# Interface swaps in a nanobody against a bacterial Aha1-like protein

The target is a bacterial Activator of Hsp90 ATPase homologue 1/2-like C-terminal domain-containing protein.

Target sequence: MDKNYTATFMVDQTPEEVFAAINNVRDWWTGEIEGSTDKLGDEFTYRYKDLHYSKQKVTELVPNKKVVWRVLDGYLNFVEDKTEWKGTEITFDISKKGDKTEVRFSHVGLVPENQCYNACSDGWSYYINGSLRDLITTGKGYPKDTEI

Starting nanobody, numbered sequentially along the chain: EVQLVESGGGLVQAGGSLRLFCAASGFSIEYRAMAWLRQAPGKRREWVADISGLGYTYYADSVKDRFTISRDNAKNTVSLQMNSLKPEDTAIYFCARGRLPFPLPDRDDEENYQYWGQGTQVTVSS

Computed backbone of the complex, before any changes:
Amino acid sequence: MDKNYTATFMVDQTPEEVFAAINNVRDWWTGEIEGSTDKLGDEFTYRYKDLHYSKQKVTELVPNKKVVWRVLDGYLNFVEDKTEWKGTEITFDISKKGDKTEVRFSHVGLVPENQCYNACSDGWSYYINGSLRDLITTGKGYPKDTEI
Amino acid sequence: EVQLVESGGGLVQAGGSLRLFCAASGFSIEYRAMAWLRQAPGKRREWVADISGLGYTYYADSVKDRFTISRDNAKNTVSLQMNSLKPEDTAIYFCARGRLPFPLPDRDDEENYQYWGQGTQVTVSS
């Protein structure tokens, strides 16, 4: 049984529009992004305050179909096993389903046994089901905490 | 404008029950954690319960097994069912939205919350 965190949603936008939104990471993954995020081999860092640091490499980029990031390094300040993300893989699968486009997000290696699982899965749900989906459907995601 | 409005407080005898409600406006609670905190006279606000966007629930030791937090995303409300009430539960109860969309371990730190309701008084008589 697959225990990896997943999120799936359907939108009216095309696979091309979805693919572009996913790769525009600064517009949906709330926090600070350094580096390019949209070409094969790109490496970028994500930081959210002193709580979460991670470094991702784009290891697969299939136009309009698939984006894969390998997590090269990570630090989660709110758990004992602070490097749980290192060596895990983040995957976006895009497919046409009738008139709609399906987005399937997976974080391979983020499993219920991880110390961060509840917090990490809640965070991903906010970023993927909320921010990314809104970016795709309305043109506006949640790139920053606008109400601090 | 972000707004949180609590209701359901009142006077109740020890052993009784109350249900508090929090209506959120100006944002959707969907995918976000929401919290209840309380403040007794002369004390700092203390955390009571959280519910995450995915529905994970967390409770302070002092209320565990007596209080139940729940969410209704369609109505944009959070509620707190309080059973087996004790005089020590007497406080103003606040609905709050955290700085983060998910709960963190340091829940008693008021800096972790951005928005607060006006509060609703709960008084438990002995």

Nothing here is measured in a laboratory: every structure and every effect is a computed prediction.

Trial 1. The swaps are L54V, Y56H, R99K and L104F. In CDR2, binder Leu54 rests on target helix residues Ser121, Asp122 and Ser125, and Tyr56 on target Asn118 and Asp122. In CDR3, Arg99 lies near target Lys49, and Leu104 grazes target Leu51. Given these swaps, the binder is predicted to bind far worse. The pose shifts, and although His56 hydrogen-bonds to the helix, Val54 hardly reaches it and binder Arg32 leaves target Tyr126. Lost packing may outweigh the new bonds.

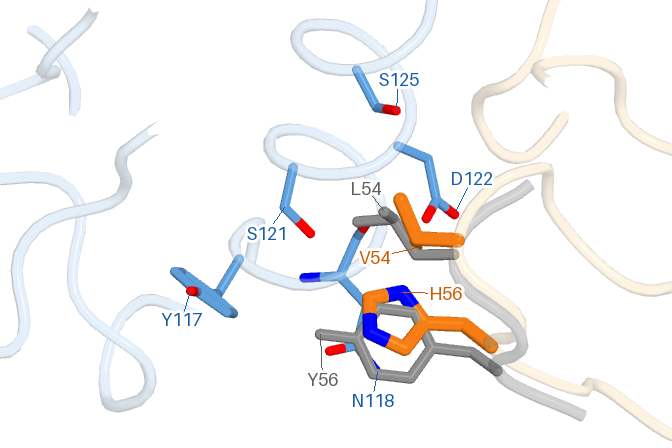
Y56H and L54V near target Asn118, Asp122 and Ser125, with old side chains gray, new ones orange and target residues blue. The close-ups each come from a single predicted structure, whose polar contacts are dashed; the text goes by what most predictions agree on, which may be fewer bonds.

Trial 2. R99K and Y115P alter CDR3, where Arg99 sits near the like charge of target Lys49 and Tyr115 lies against target Glu147. For this pair, predicted binding is essentially unaffected. Lys99 brushes target Asp145, Pro115 makes no lasting contact, and binder Arg32 loses its hydrogen bond to target Tyr126. That bond and the Tyr115 contact appear dispensable here.

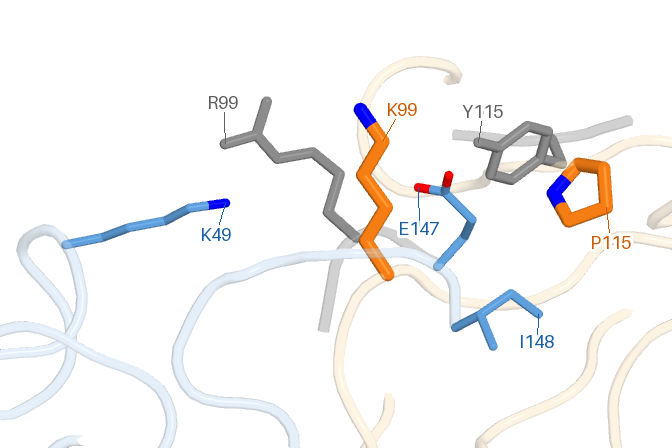
R99K and Y115P near target Lys49, Glu147 and Ile148.

Trial 3. Y56E and Y58V replace two CDR2 tyrosines: Tyr56 covers target Asn118 and Asp122, and Tyr58 hydrogen-bonds to that asparagine. The variant is predicted to be strongly affinity-lowering. No reliable pose emerges. A glutamate might be repelled by target Asp122, but its effect cannot be separated from the loss of both rings.

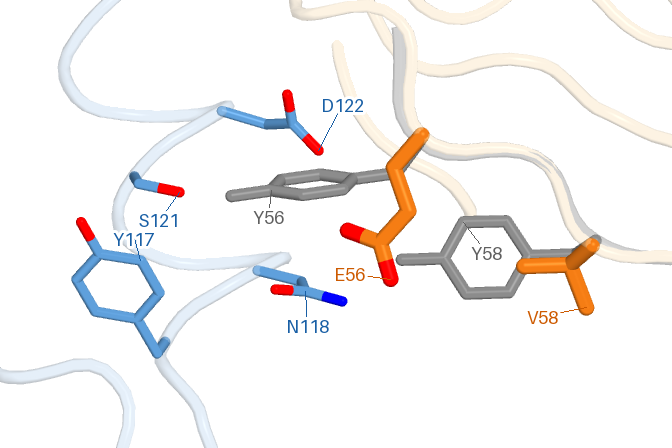
Y56E and Y58V, laid onto the earlier design's pose, near target Asn118 and Asp122.

Trial 4. Y56Q changes the binder tyrosine over target Asn118 and Asp122, and P101V changes the CDR3 proline against target Tyr126. Applied to the best design so far, they are expected to disfavor binding. Gln56 only skims target Asn118, while Val101 keeps the proline's contact and adds a backbone hydrogen bond to target Tyr48. Reduced helix contact or a less rigid loop could be responsible.

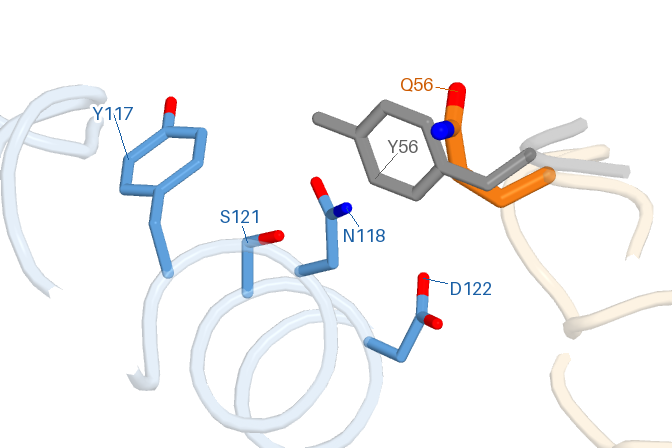
Y56Q near target Asn118, Ser121 and Asp122.

Trial 5. The swaps are R32Y, R99A, P105L and Q114G. CDR1 Arg32 hydrogen-bonds to target Tyr126, binder Arg99 neighbors target Lys49, and binder Pro105 and Gln114 graze target Phe78 and Glu147, respectively. Modelled with the target, this variant seems a much weaker binder. Tyr32 meets target Tyr126 without the bond, Leu105 reaches target Leu51, and Ala99 and Gly114 hold no stable contacts. These modest changes do not explain so large a drop.

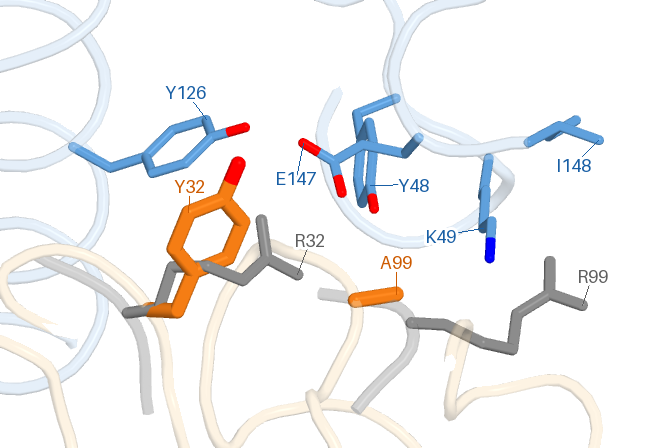
R32Y and R99A near target Lys49, Tyr126 and Glu147.

Trial 6. Q114R and Y115R change two CDR3 residues that touch target Glu147, the glutamine only lightly. With both arginines, the binder is expected to bind about as before. Arg114 forms a salt bridge with target Asp145 but approaches target Lys49, and Arg115 hydrogen-bonds to the backbone of target Ile148. Attraction and repulsion may roughly cancel.

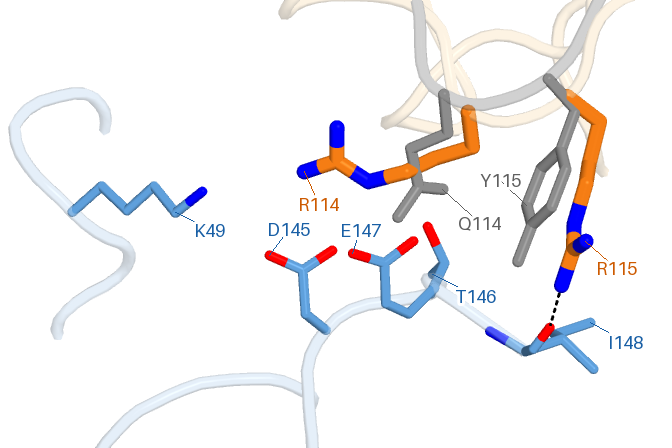
Q114R and Y115R near target Lys49, Asp145 and Ile148.

Trial 7. R32Y, L54F, F102Y and P105Y span all three CDRs. Binder Arg32 contacts target Tyr126, Leu54 and Phe102 lie on the target helix around Asp122 and Gly123, and Pro105 brushes target Phe78. For this combination, predicted binding suffers greatly. The binder cannot be placed with confidence, so crowding by the larger rings is only a conjecture.

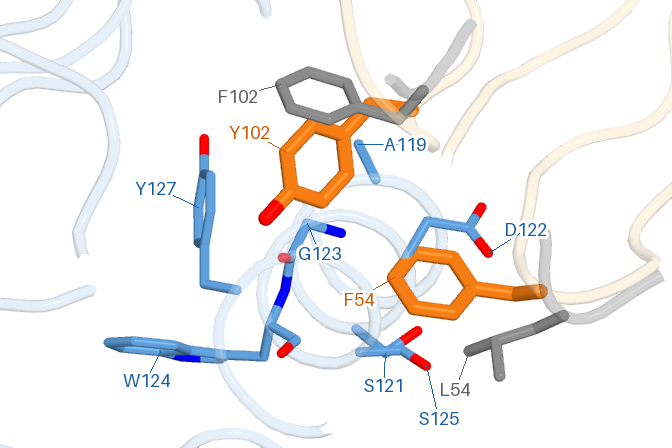
L54F and F102Y, laid onto the earlier design's pose, near target Asp122, Gly123 and Ser125.

Trial 8. The swaps are L54W, Y58F, R97K and Q114S. Binder Leu54 sits on the target helix, Tyr58 hydrogen-bonds to target Asn118, and binder Arg97 and Gln114 skim target Glu147. The variant is computed to be strongly affinity-lowering. Its pose is uncertain. Valine, phenylalanine and tryptophan at binder position 54 all accompany large losses, suggesting that leucine fits best, although none is tested alone.

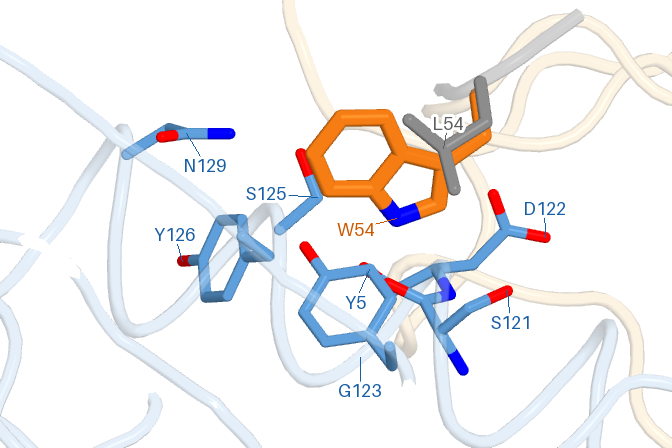
L54W, laid onto the earlier design's pose, near target Ser121, Asp122 and Ser125.

Trial 9. R99A, F102W, L104P and P105G all fall in CDR3. Arg99 is near target Lys49, Phe102 rests on target Gly123, and Leu104 and Pro105 lightly touch target Leu51 and Phe78, respectively. Applied to the best design so far, they are predicted to disfavor binding strongly. There is no dependable pose to interpret. Moving a proline and adding a flexible glycine could disturb the loop's shape.

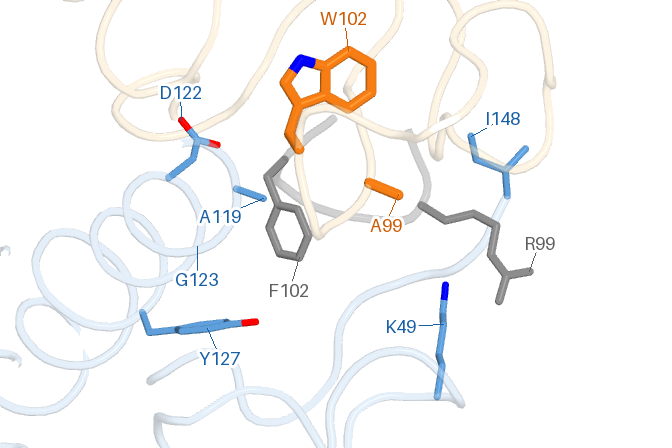
F102W and R99A near target Lys49, Gly123 and Tyr127.

Trial 10. G98L and P105F alter CDR3, where Gly98 has no stable target contact and Pro105 grazes target Phe78. In the modelled complex, this variant seems a stronger binder, and it becomes the best design so far. Phe105 settles against target Leu51, Leu98 makes no lasting contact, and binder Gln114 gains a hydrogen bond to the backbone of target Thr146. Covering a hydrophobic patch plausibly helps, though Leu98 may contribute by shaping the loop.

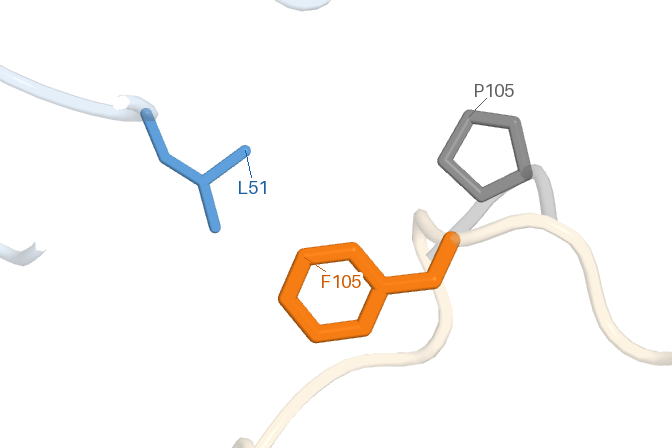
P105F near target Leu51, with the old binder laid onto the new pose.

Trial 11. L100N and F102Y are added to the design carrying G98L and P105F. Binder Leu100 lies against target Tyr48 and Leu51, and Phe102 against target Ala119, Asp122 and Gly123. Given these swaps, the binder is predicted to bind about the same, and they are not kept. Asn100 retains only target Tyr48, while Tyr102 moves to target Tyr48 and His52, hydrogen-bonding to the histidine. Binder Arg32 and Arg97 gain salt bridges to target Glu147. Packing lost at binder positions 31 and 100 may offset these gains.

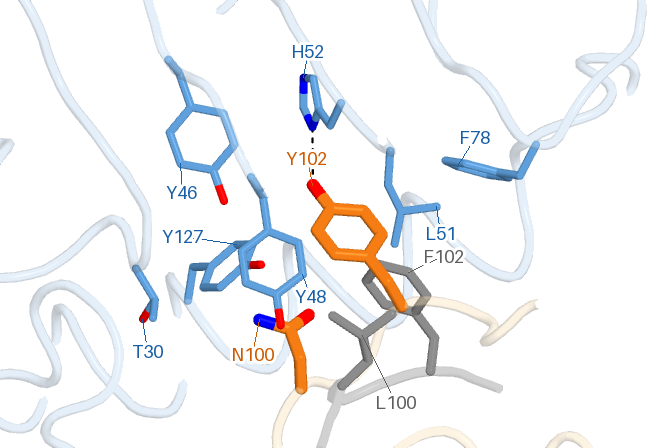
F102Y and L100N near target Tyr48, Leu51 and His52.

Trial 12. Y56N and P103A now accompany L100N and F102Y. Binder Tyr56 contacts target Asn118 and Asp122, binder Pro103 has no regular partner, and Leu100 and Phe102 start as in trial 11. For this set, predicted binding improves, and all four swaps are carried forward. Asn56 hydrogen-bonds to target Asp122, Asn100 to target Tyr48 and Asp145, and Tyr102 to target Tyr46 and His52. Binder Arg32 engages target Tyr142 and Glu147. Comparison with trial 11 points to Y56N, P103A or both, perhaps because they let CDR3 settle into a fuller polar network.

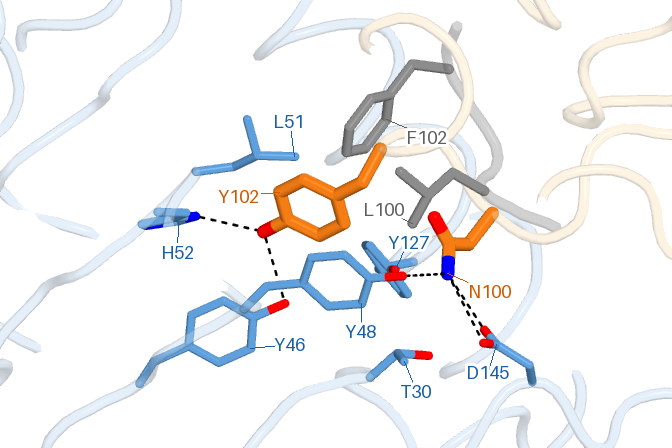
F102Y and L100N near target Tyr46, Tyr48, His52 and Asp145, with the old binder laid onto the new pose.

Trial 13. The swaps are Y31E, R97W, R99V and N100Y. Binder Tyr31 touches target Asn129, Arg97 pairs with target Glu147, Arg99 rests on target Asp145, and Asn100 bonds to target Tyr48 and Asp145. The variant is predicted to be sharply affinity-lowering. In a shifted pose, Trp97 meets target Tyr126 and Tyr142, Tyr100 lacks the asparagine's hydrogen bonds, and both salt bridges to target Glu147 disappear. Removing positive charges probably suits the target's acidic tail poorly.

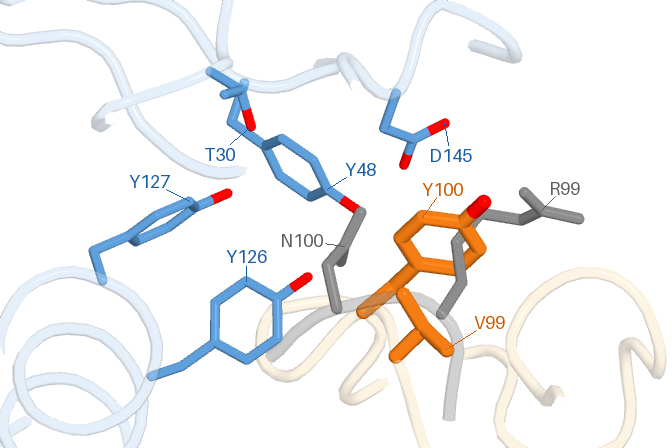
N100Y and R99V near target Tyr48, Tyr126 and Asp145.

Trial 14. The swaps are N56R, N100Y, Y102F and F105L. Binder Asn56, Asn100 and Tyr102 hold the hydrogen bonds from trial 12, and Phe105 covers target Leu51, Phe78 and Ala119. Applied to the best design so far, the swaps are expected to disfavor binding strongly. Arg56 gains a salt bridge to target Asp122, but Tyr100 makes no hydrogen bonds, Phe102 leaves the target's strands for its Ala119, and Leu105 disengages. The missing hydroxyl at binder position 102 may be what holds that ring against the strands.

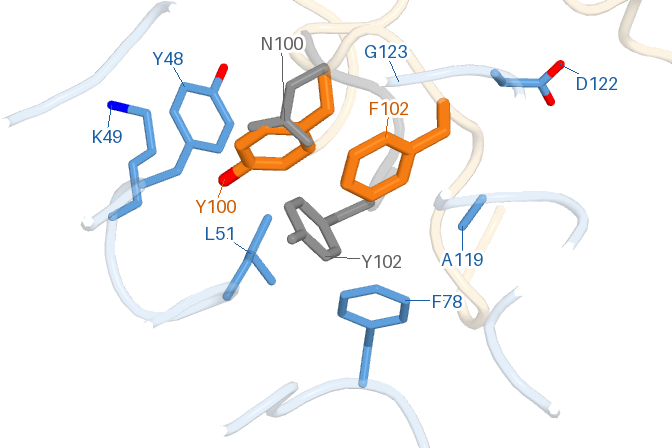
Y102F and N100Y near target Tyr48, Lys49 and Ala119, with the old binder laid onto the new pose.

Trial 15. R99G and N100Y replace binder Arg99, which lies against target Asp145, and Asn100, which links target Tyr48 and Asp145. Modelled in complex, the variant appears a much weaker binder. Both new residues make only glancing contact, and binder Arg32 loses its salt bridge to target Glu147. Every variant with Tyr100 fares badly, suggesting that the ring is too bulky for this polar site, though Gly99 may also loosen the loop.

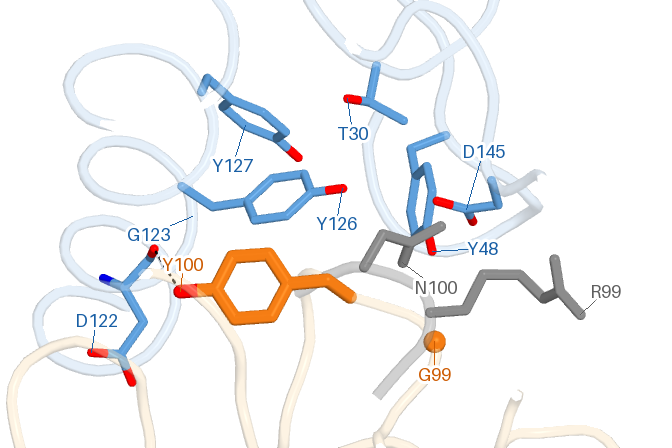
N100Y and R99G near target Tyr48, Tyr127 and Asp145.

Trial 16. N56Q and Y102W enlarge binder Asn56, which contacts target Asn118 and Asp122, and Tyr102, which hydrogen-bonds to target Tyr46 and His52. With these swaps, the binder is predicted to bind worse. Gln56 adds hydrogen bonds to target Asn118, while Trp102 reaches target Phe78 but loses the bond to the histidine. Binder Arg32 and Arg97 no longer lie against target Glu147. The larger side chains may gain local contacts at the expense of the overall fit.

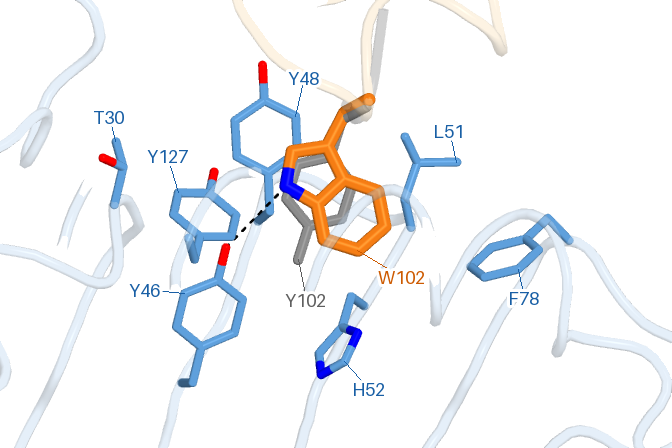
Y102W near target Tyr46, His52 and Phe78.

Trial 17. The swaps are R99A, Y102W, F105L and Q114G. Binder Arg99 touches target Asp145, Tyr102 the target's strands, and Phe105 its hydrophobic patch, while Gln114 bonds to the backbone of target Glu147. Applied to the best design so far, they are computed to disfavor binding heavily. Trp102 makes broad contact but no hydrogen bond to target His52, Leu105 keeps only target Phe78, and Gly114 loses the backbone bond. Binder Arg32 also releases target Glu147. A looser hold on the patch and tail probably outweighs the tryptophan's added packing.

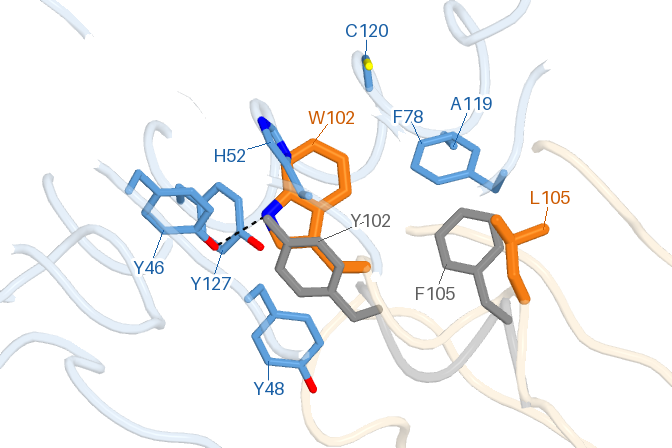
Y102W and F105L near target Tyr46, His52, Phe78 and Tyr127.

The best design overall comes from trial 12. It carries Y56N, G98L, L100N, F102Y, P103A and P105F, has a confidently modelled interface, and is predicted to bind far better than the starting nanobody.

Final sequence: EVQLVESGGGLVQAGGSLRLFCAASGFSIEYRAMAWLRQAPGKRREWVADISGLGNTYYADSVKDRFTISRDNAKNTVSLQMNSLKPEDTAIYFCARLRNPYALFDRDDEENYQYWGQGTQVTVSS

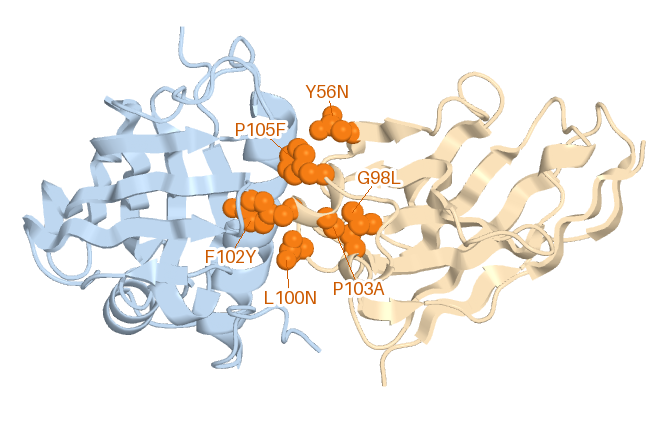
The whole final complex, with the target pale blue, the binder pale orange and side chains that differ from the start as orange spheres.

Because every trial combines swaps, preferences at single positions are inferences. Along the target helix, the predictions favor modestly sized CDR2 residues: Leu54 for packing, with Ser52 and Asn56 donating hydrogen bonds to target Asp122. Binder Pro101 fits against target Gly123, Tyr126 and Tyr127.

At the target's strands, they favor a small polar Asn100 linking target Tyr48 to Asp145, and a Tyr102 whose hydroxyl can reach target Tyr46 and His52. This binder pair brings a predicted gain only alongside Y56N and P103A. An aromatic Phe105 on the binder covers target Leu51, Phe78 and Ala119.

For the acidic tail, the predictions favor keeping the binder's arginines: Arg32 and Arg97 pair with target Glu147, and Arg99 lies against target Asp145. Arg32 also forms a salt bridge with target Asp134, whereas binder position 115 appears tolerant of change. The predictions disfavor combinations that resize Leu54, remove Arg32, or give the binder glutamate at 56, tyrosine at 100, tryptophan at 102 or leucine at 105. Above all, they favor a binder that holds helix, strands and tail together over one that gains contacts at one site while losing another.